# Reading a nanobody interface on a fasciclin domain

The surface covered by this nanobody is a patch of beta strands and loops on a fasciclin domain-containing protein from Hymenobacter. It mixes threonines and charged side chains with a valine and a phenylalanine.

Target: MLKHLLLTLAAAGTSLAALAQQGPGFATAGKAGVAVQATGARALPSRGASFLAPMSLSGNTFSAASPIVRNLQDAGTYKHLVLAAERAYLVDVLQQAGPHTVFAPNDDAFGQLPAGLLDDLSRPHNRARLHALIGTHIVPGDLKEQDLTPGRVLTTVAGTTLTVRRSGGRVALEDQFGKRAYLTVTNQPASNGTVHTLANVLGLP

Starting nanobody: QVQLVESGGGLVQAEGSLRLSCLVSGDLFSTSSLGWYRQAPGKQREFVARILTNGETGYADSVRGRFTISKDNSKKTLYLQMGSLQPEDTAVYYCRLSADDDYWGQGTQVTVSS

In silico complex, binder last:
């Protein structure tokens, strides 16, 4: 009986022409659903709950009512950054009144690092190195994208520098080693500053 | 338009010194970040030192305390004073001018014999 039910679901899913699993109407009844793909979209029940709180007026997931660390946690795409900041003892800095500007690599940006590098940096004996790395992404002040003018030199909380570059209509930051990372999502608000998403991790030779 | 020409490379014994120069043509010298990079055989190009438009300098850990970067705006020349040279400093050294675009010199060979 149960196996037949599973098989029926799979068959319903495999008759793809029939299975645009989008509608609730049949309740996701279908687990059938995977059809697909396409079109229908799959039920995302948790989305309804997440949209009870108002989104920012700028249409991003960040809220000007919440501090930077809370916004990064709630977004769910900065898990490596948040954990690294905790292990580096920088969460307390980011909870202060600020203002702070954070150039935040997302989890995809951290995924570009050589395998095992972040884990190695996260070990207790490397805390000073991790602190310098994460601190390279934090600048005192409230800097909006329009404040990032070409050639401007920013001093980070790690005592390192970032230099603003603009090429082809894109804004990049150049670190102390000459590596560049582009901003992807800018001007994300927080109660104690501003977050800009960064396409790759800076501060590594 | 913008050209960077390195000079001052050569063969030197370990513990010796060299001074590299990079002459920059064009009008970006005083408004750009300037730096030195090196590439040893079989390795990737690596950062050595830089000087920012505000005059702040920075060094790779492997050269800190041994190398000094400086510039002369009137001569449009970037310098790298290299002291206490070791065989592992053997590389082609490149000058970089970093504005919104990057400009690189052709490189100058430094060889440190033991």
């Amino acid at each position: 009986m149960l196996k037949h039910l599973l098989l029926t679901l799979a068959a319903a899913g495999t008759s793809l022409a029939a299975l645009a699993q989008q509608g609730p109407g049949f309740a996701t009844a279908g687990k059938a659903g995977v059809a697909v793909q396409a079109t229908g979209a799959r039920a995302l029940p948790s989305r309804g709950a997440s949209f009870l709180a108002p989104m920012s007026l700028s249409g991003n997931t960040f809220s000007a009512a919440s501090p930077i660390v809370r916004n990064l946690q709630d977004a769910g795409t900065y898990k490596h950054l948040v954990l690294a900041a905790e292990r580096a003892y920088l969460v307390d800095v980011l909870q202060q009144a600020g203002p702070h500007t954070v150039f935040a690599p997302n989890d995809d940006a951290f995924g570009q690092l050589p395998a095992g590098l972040l884990d190695d940096l996260s070990r207790p004996h490397n805390r000073a190195r991790l602190h310098a790395l994460i601190g390279t992404h934090i600048v005192p002040g409230d800097l909006k994208e329009q404040d990032l003018t070409p050639g401007r030199v920013l001093t980070t909380v790690a005592g390192t520098t970032l230099t603003v570059r603009r090429s082809g209509g894109r804004v990049a930051l150049e670190d102390q080693f000459g590596k560049r990372a582009y901003l992807t999502v800018t001007n994300q608000p927080a109660s104690n500053g501003t977050v800009h998403t960064l396409a790759n991790v800076l501060g590594l030779p | 338009q913008v050209q960077l020409v390195e000079s001052g490379g050569g063969l030197v014994q370990a513990e010796g010194s060299l001074r590299l120069s990079c002459l920059v043509s064009g009008d970006l010298f005083s408004t750009s970040s300037l730096g030195w990079y090196r590439q040893a055989p079989g390795k990737q190009r690596e950062f050595v030192a830089r000087i920012l438009t505000n005059g702040e300098t920075g060094y790779a850990d492997s050269v800190r305390g041994r190398f000094t970067i400086s510039k002369d705006n009137s001569k449009k020349t970037l310098y790298l004073q290299m002291g206490s040279l070791q065989p592992e400093d053997t590389a082609v050294y490149y000058c970089r001018l970093s504005a919104d675009d990057d400009y690189w010199g052709q490189g100058t060979q430094v060889t440190v014999s033991s």

Residues are numbered sequentially along each chain, without an antibody numbering scheme. All structures and binding effects described here are computed, not measured. Each mutant is built from, and compared with, the best design so far, called the reference.

## Arg50Thr and Ser98Glu

The binder's Arg50, in CDR2, rests against target Gln176, while Ser98, in CDR3, hydrogen-bonds to target Arg165, Glu174 and Arg180. Replacing them with threonine and glutamate is disfavored by the calculation.

The mutant has no reliable placement on the target. Glutamate might suit the arginines, but it also brings bulk and negative charge near Glu174. Either substitution could be responsible.

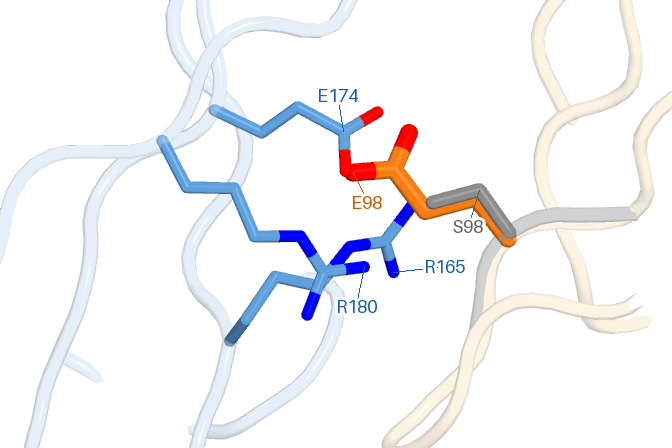
Ser98Glu on the reference pose near target Arg165, Glu174 and Arg180, with the old side chain gray, the new one orange and target residues blue. Only one of the repeated predictions is pictured each time, with dashes for its possible hydrogen bonds; the text follows the consensus of the predictions, so the two can differ.

## Asp101Lys

Asp101, in CDR3, only brushes target Ser167 and Arg180. With lysine here, the nanobody is a poorer predicted binder.

Its position on the target becomes uncertain. Even a peripheral residue feels nearby charges, and a positive side chain near Arg180 is plausibly repelled.

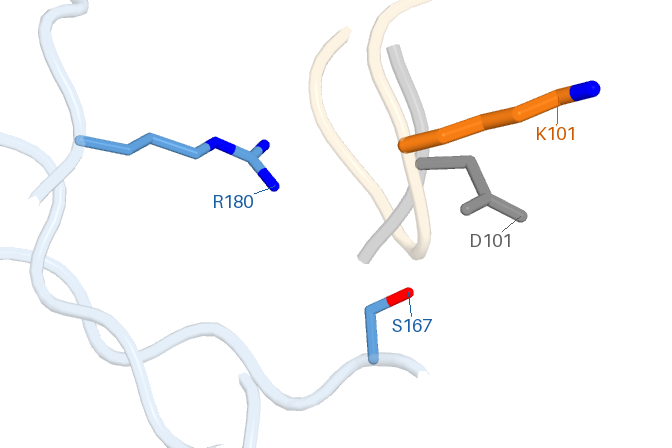
Asp101Lys on the reference pose, beside target Ser167 and Arg180.

## Ala99Arg and Asp100Trp

CDR3's Ala99 uses its backbone to hydrogen-bond to target Arg165 and Arg180. Asp100 lies against target Arg166, bonds to that residue's backbone, and reaches Arg180 through its own backbone. Introducing arginine and tryptophan is computed to be unfavorable.

No dependable complex emerges. The pair adds bulk and shifts the loop's charge toward positive, probably a poor match for an arginine-rich patch.

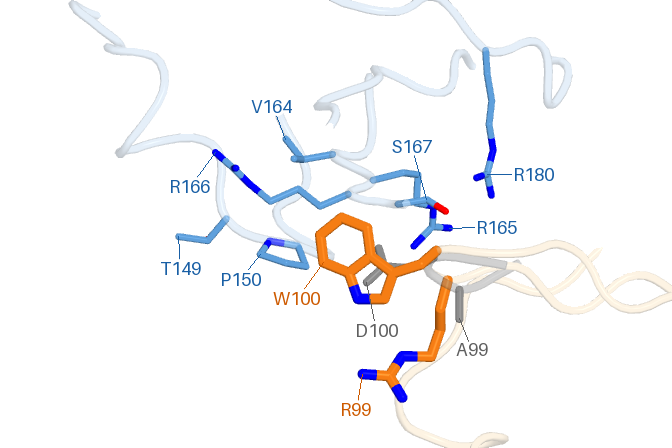
Ala99Arg and Asp100Trp on the reference pose, near target Arg165, Arg166 and Arg180.

## Ser33Thr and Arg96Lys

Ser33, in CDR1, hydrogen-bonds to target Arg165. Arg96, in CDR3, forms a salt bridge with target Glu174 and bonds to the Gly178 backbone, close to the like charge of Arg180. The calculation disfavors the change to threonine and lysine.

Both substitutions are conservative, yet the binding geometry is left unresolved. Lysine may fail to span the partners reached by arginine's broad guanidinium group, or threonine's methyl may crowd its neighbors.

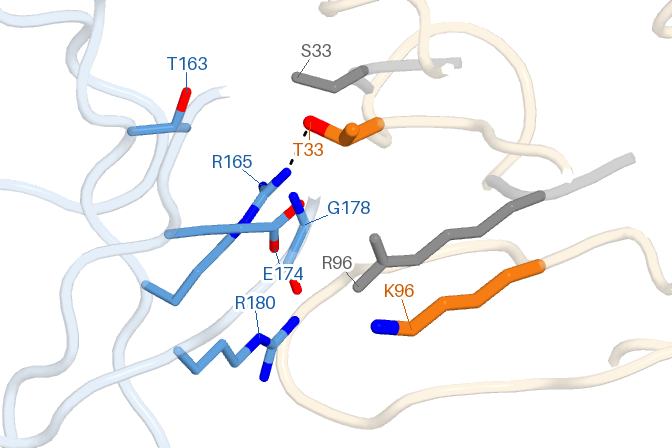
Ser33Thr and Arg96Lys with target Thr163, Arg165, Glu174, Gly178 and Arg180.

## Asn54Glu

Asn54, in CDR2, makes glancing contact with target Val153. Glutamate in its place gives a poorer predicted binder.

The model cannot place this mutant with confidence, and so light a contact does not explain why.

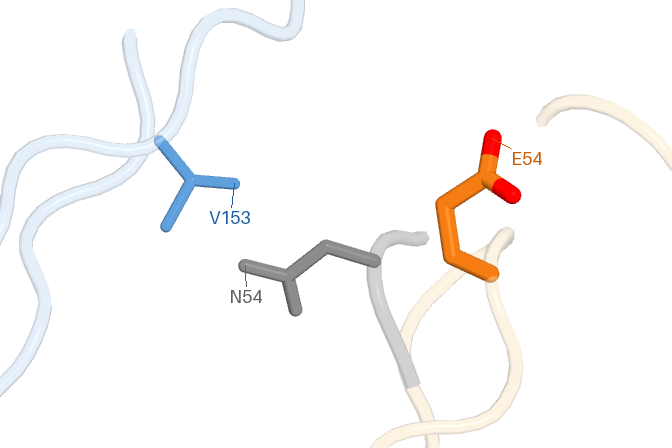
Asn54Glu beside target Val153.

## Arg96Lys and Ser98Glu

These CDR3 residues share target Glu174 as a partner, with Arg96 also bonding to Gly178 and Ser98 to Arg165 and Arg180. Combining lysine at 96 with glutamate at 98 is computed to be unfavorable.

Again there is no trustworthy pose. Disturbing the polar network around Glu174 is a likely cause, though neither substitution is tested alone.

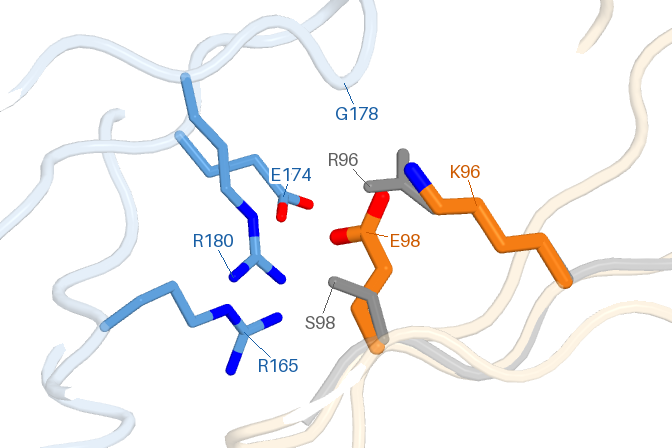
Arg96Lys and Ser98Glu on the reference pose, with target Arg165, Glu174, Gly178 and Arg180.

## Arg50Leu and Ala99Phe

The binder's Arg50 leans on target Gln176, and Ala99 makes backbone hydrogen bonds to target Arg165 and Arg180. The leucine and phenylalanine pair is disfavored by the calculation.

The mutant finds no convincing arrangement. Hydrophobic side chains may be poorly rewarded in such polar surroundings, but their separate effects are unknown.

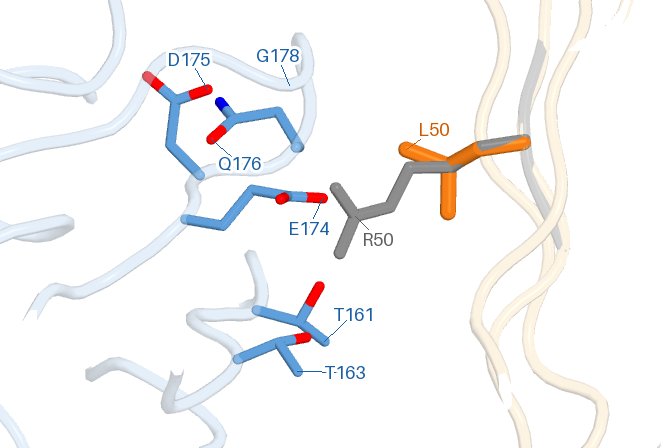
Arg50Leu on the reference pose, near target Glu174, Asp175, Gln176 and Gly178.

## Ser33Asn and Gly58Tyr

CDR1's Ser33 hydrogen-bonds to target Arg165, whereas Gly58, in CDR2, has no lasting contact with the target. With asparagine and tyrosine, the nanobody is a far better predicted binder and becomes the reference.

Asn33 hydrogen-bonds to target Thr163 and Glu174. Tyr58 lies against target Thr160 and Gln176 and bonds to Thr161, including its backbone. Elsewhere, the binder's Arg50 settles against Phe177 and Gly178, and its Glu56 gains a bond to Thr161, while Ser98 gives up side-chain bonds to Arg165 and Arg180.

Tyrosine probably fills unused space, and asparagine's amide can both donate and accept hydrogen bonds. The credit belongs to the pair.

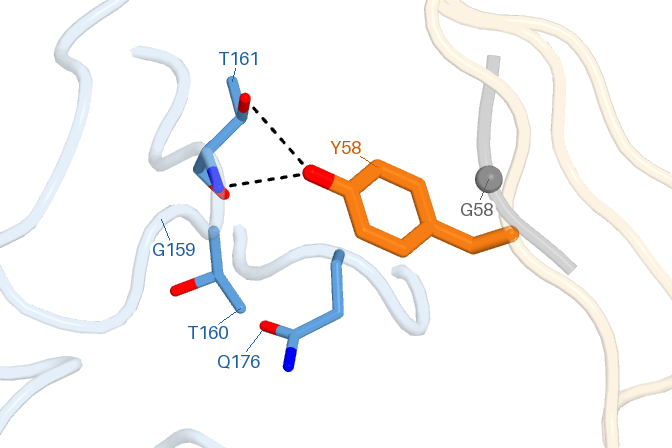
Gly58Tyr with target Gly159, Thr160, Thr161 and Gln176.

## Asp102Ser

Asp102, in CDR3, makes a salt bridge with target Arg180 but also sits near the like-charged Glu174. Serine here is strongly disfavored by the calculation.

Ser102 only grazes Arg180, and the nanobody shifts. Its Arg50 loses a bond to the target's Asp175 backbone, Glu56 lets go of Thr161, and Arg96 no longer lies against Gly178. The salt bridge appears to anchor the pose, outweighing any repulsion from Glu174.

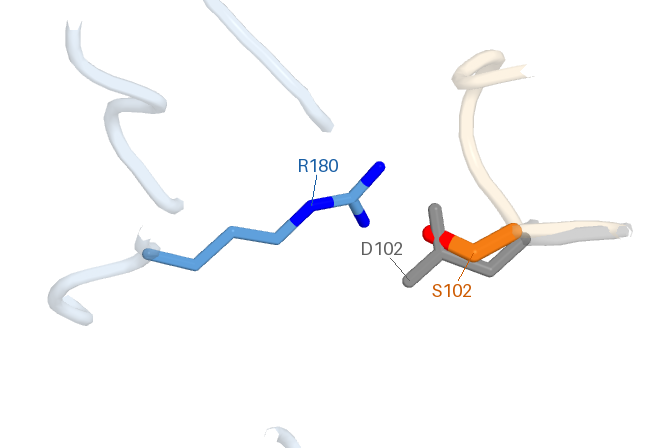
Asp102Ser beside target Arg180, with the reference overlaid on the mutant's pose.

## Glu56Lys

Glu56, in CDR2, hydrogen-bonds to target Thr161. Reversing its charge with lysine is computed to be favorable, and this mutant takes over as the reference.

Lys56 bonds to the backbone of target Gly159 instead. A flexible side chain ending in a hydrogen-bond donor likely suits an exposed backbone carbonyl, and Thr161 still has the binder's Tyr58 as a partner.

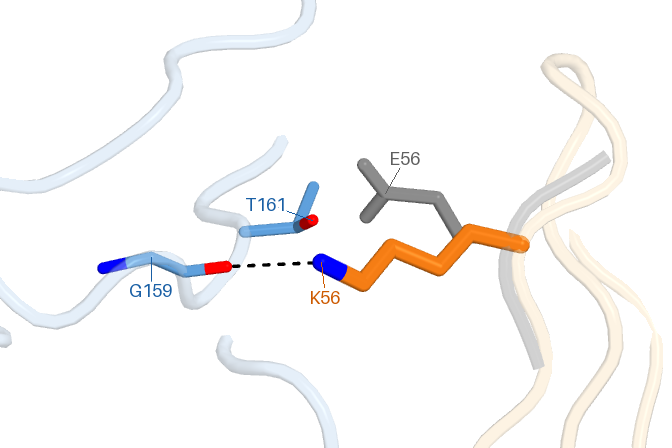
Glu56Lys with target Gly159 and Thr161.

## Ser98Asn and Asp102Ile

In the current reference, CDR3's Ser98 holds target Arg165 through a backbone hydrogen bond, and Asp102 pairs with target Arg180. Asparagine and isoleucine at these positions make a much poorer predicted binder.

No well-defined complex results. Losing the salt bridge could be enough, judging by Asp102Ser, although the larger residue at 98 may contribute.

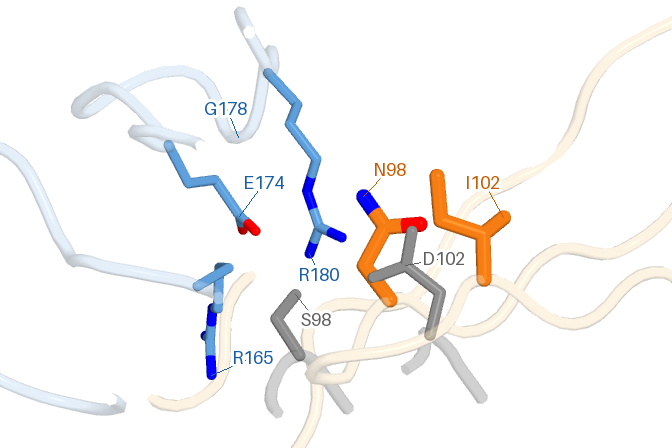
Ser98Asn and Asp102Ile with target Arg165, Glu174, Gly178 and Arg180.

## Ala99Ser

Ala99, in CDR3, meets target Arg165 and Arg180 through its backbone. Serine is computed to be roughly neutral, so alanine stays.

Ser99 keeps the same hydrogen bonds. Because they come from the main chain, a small added hydroxyl apparently makes little difference.

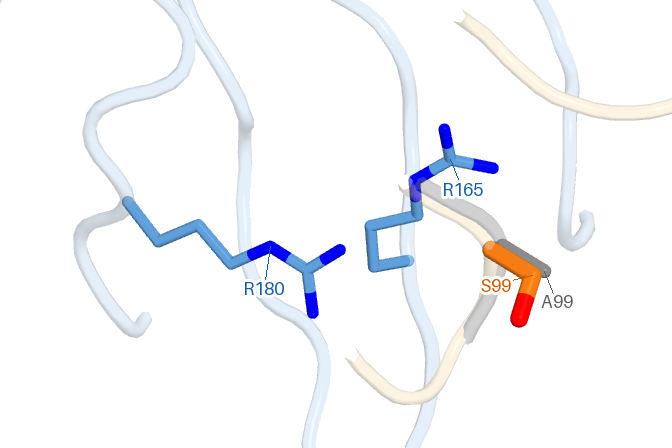
Ala99Ser with target Arg165 and Arg180.

## Ser98Glu and Asp100Phe

The backbones of the binder's Ser98 and Asp100 bond to target Arg165 and Arg180, respectively, and Asp100 also grips target Arg166. The calculation strongly disfavors glutamate and phenylalanine here.

The nanobody's placement is unreliable. Enlarging both residues may keep CDR3 from lying close to the target strand, but the blame cannot be divided.

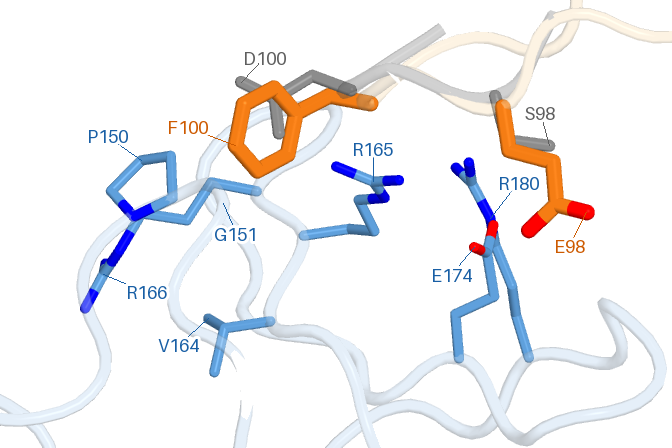
Ser98Glu and Asp100Phe on the reference pose, near target Arg165, Arg166, Glu174 and Arg180.

## Leu52Ile and Thr57Ile

In CDR2, Leu52 rests on target Thr161, and Thr57 has no persistent target partner. Isoleucine at both positions is favored by the calculation, making this the new reference.

Ile52 now nestles against target Val153, while Ile57 stays clear of the target. The binder's Arg96 loses its salt bridge with Glu174. A better hydrophobic match at Val153 may explain the gain, though an indirect effect of Ile57 on the loop is also possible.

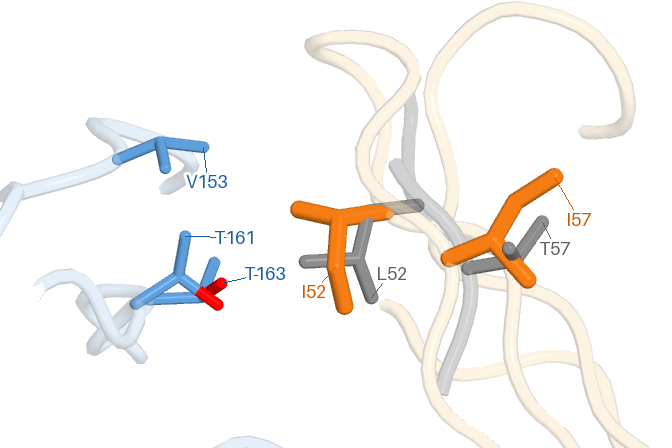
Leu52Ile and Thr57Ile with target Val153, Thr161 and Thr163.

## Ser98His

CDR3's Ser98 bonds to target Arg165 through its backbone. Histidine at this position is computed to be highly unfavorable.

The model no longer settles on a credible pose. This substitution isolates position 98 and suggests there is little room among target Arg165, Glu174 and Arg180. That also fits the mutants carrying glutamate or asparagine here.

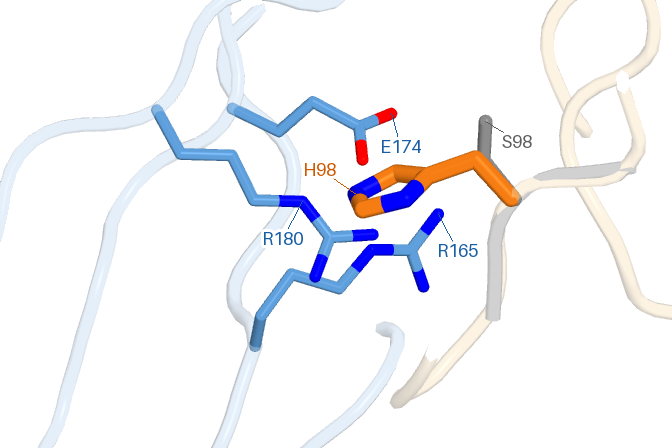
Ser98His on the reference pose, with target Arg165, Glu174 and Arg180.

## Arg50His

CDR2's Arg50 now forms a salt bridge with target Glu174, bonds to the Asp175 backbone and lies against Phe177 and Gly178, near the like charge of Arg165. Histidine leaves predicted binding about unchanged, and arginine is retained.

His50 bonds to the backbone of target Gln176. Meanwhile the binder's Arg96 recovers its salt bridge with Glu174, and Ser98 gains bonds to Arg165 and Glu174. These neighbors seem to compensate for the lost contacts.

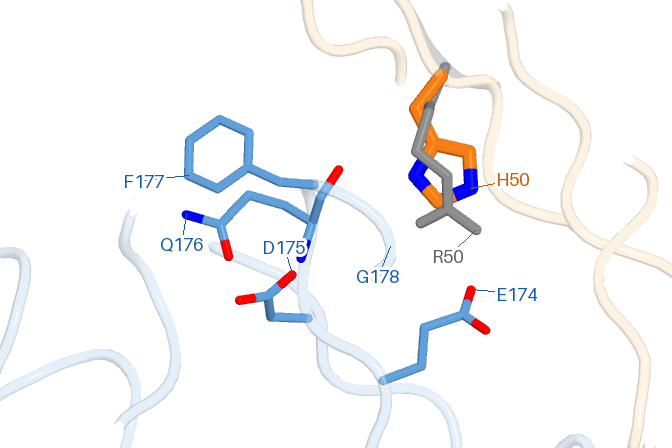
Arg50His with target Glu174, Asp175, Gln176, Phe177 and Gly178.

## Lys56His and Arg96Asp

The binder's Lys56 bonds to the backbone of target Gly159. Arg96 rests on target Gly178 and bonds to its backbone, near Arg180. Histidine and aspartate yield a far poorer predicted binder.

The nanobody adopts a different pose, in which His56 has no steady partner and Asp96 only skims target Lys179. Both shorter side chains lose their backbone partners, which probably matters more than relieving repulsion from Arg180.

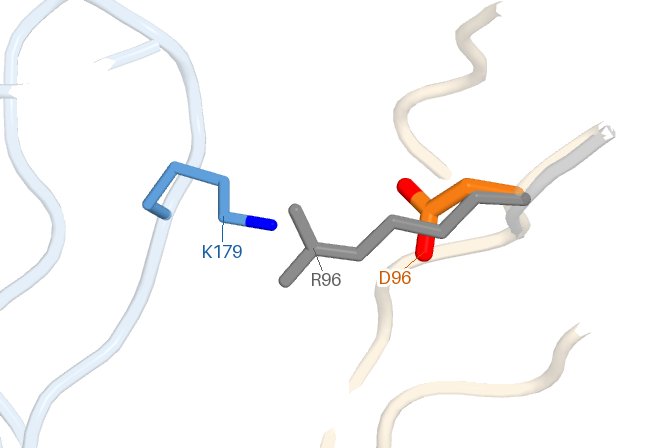
Lys56His and Arg96Asp are the substitutions, with Arg96Asp shown beside target Lys179 and the reference overlaid on the mutant's pose.

## The resulting nanobody

The best design carries Ser33Asn, Leu52Ile, Glu56Lys, Thr57Ile and Gly58Tyr. It is a far better predicted binder than the start, with a confidently modelled interface and an unchanged CDR3 sequence.

Final nanobody: QVQLVESGGGLVQAEGSLRLSCLVSGDLFSTSNLGWYRQAPGKQREFVARIITNGKIYYADSVRGRFTISKDNSKKTLYLQMGSLQPEDTAVYYCRLSADDDYWGQGTQVTVSS

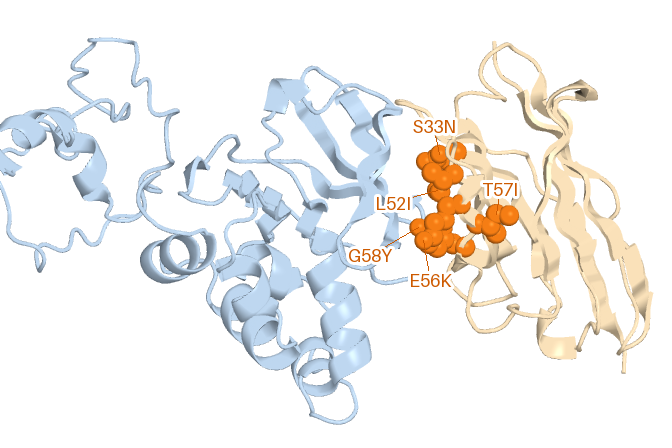
The final complex, with the target pale blue, the binder pale orange and the side chains that differ from the start as orange spheres.

## What this target wants

Against the target's Arg165, Arg166 and Arg180, the predictions favor a compact, acidic CDR3. Small residues at 98 and 99 allow backbone hydrogen bonds, Asp100 meets Arg166, and Asp102 supplies the salt bridge to Arg180. Arg96 holds the target's Gly178, while framework Tyr37 and Phe47 engage its Phe177.

In CDR1 and CDR2, the predictions favor an amide at 33 for target Thr163 and Glu174 together with tyrosine at 58 along Thr160, Thr161 and Gln176. They also favor lysine at 56 for the Gly159 backbone, and isoleucine at 52 against Val153, tested only alongside Ile57. Position 50 accepts arginine or histidine.

The calculations argue against enlarging Ser98, removing the charge at 102, or placing lysine at 101 or glutamate at 54. Bulky residues at 99 and 100 and replacements for Arg96 also look unpromising, although that evidence comes only from paired substitutions.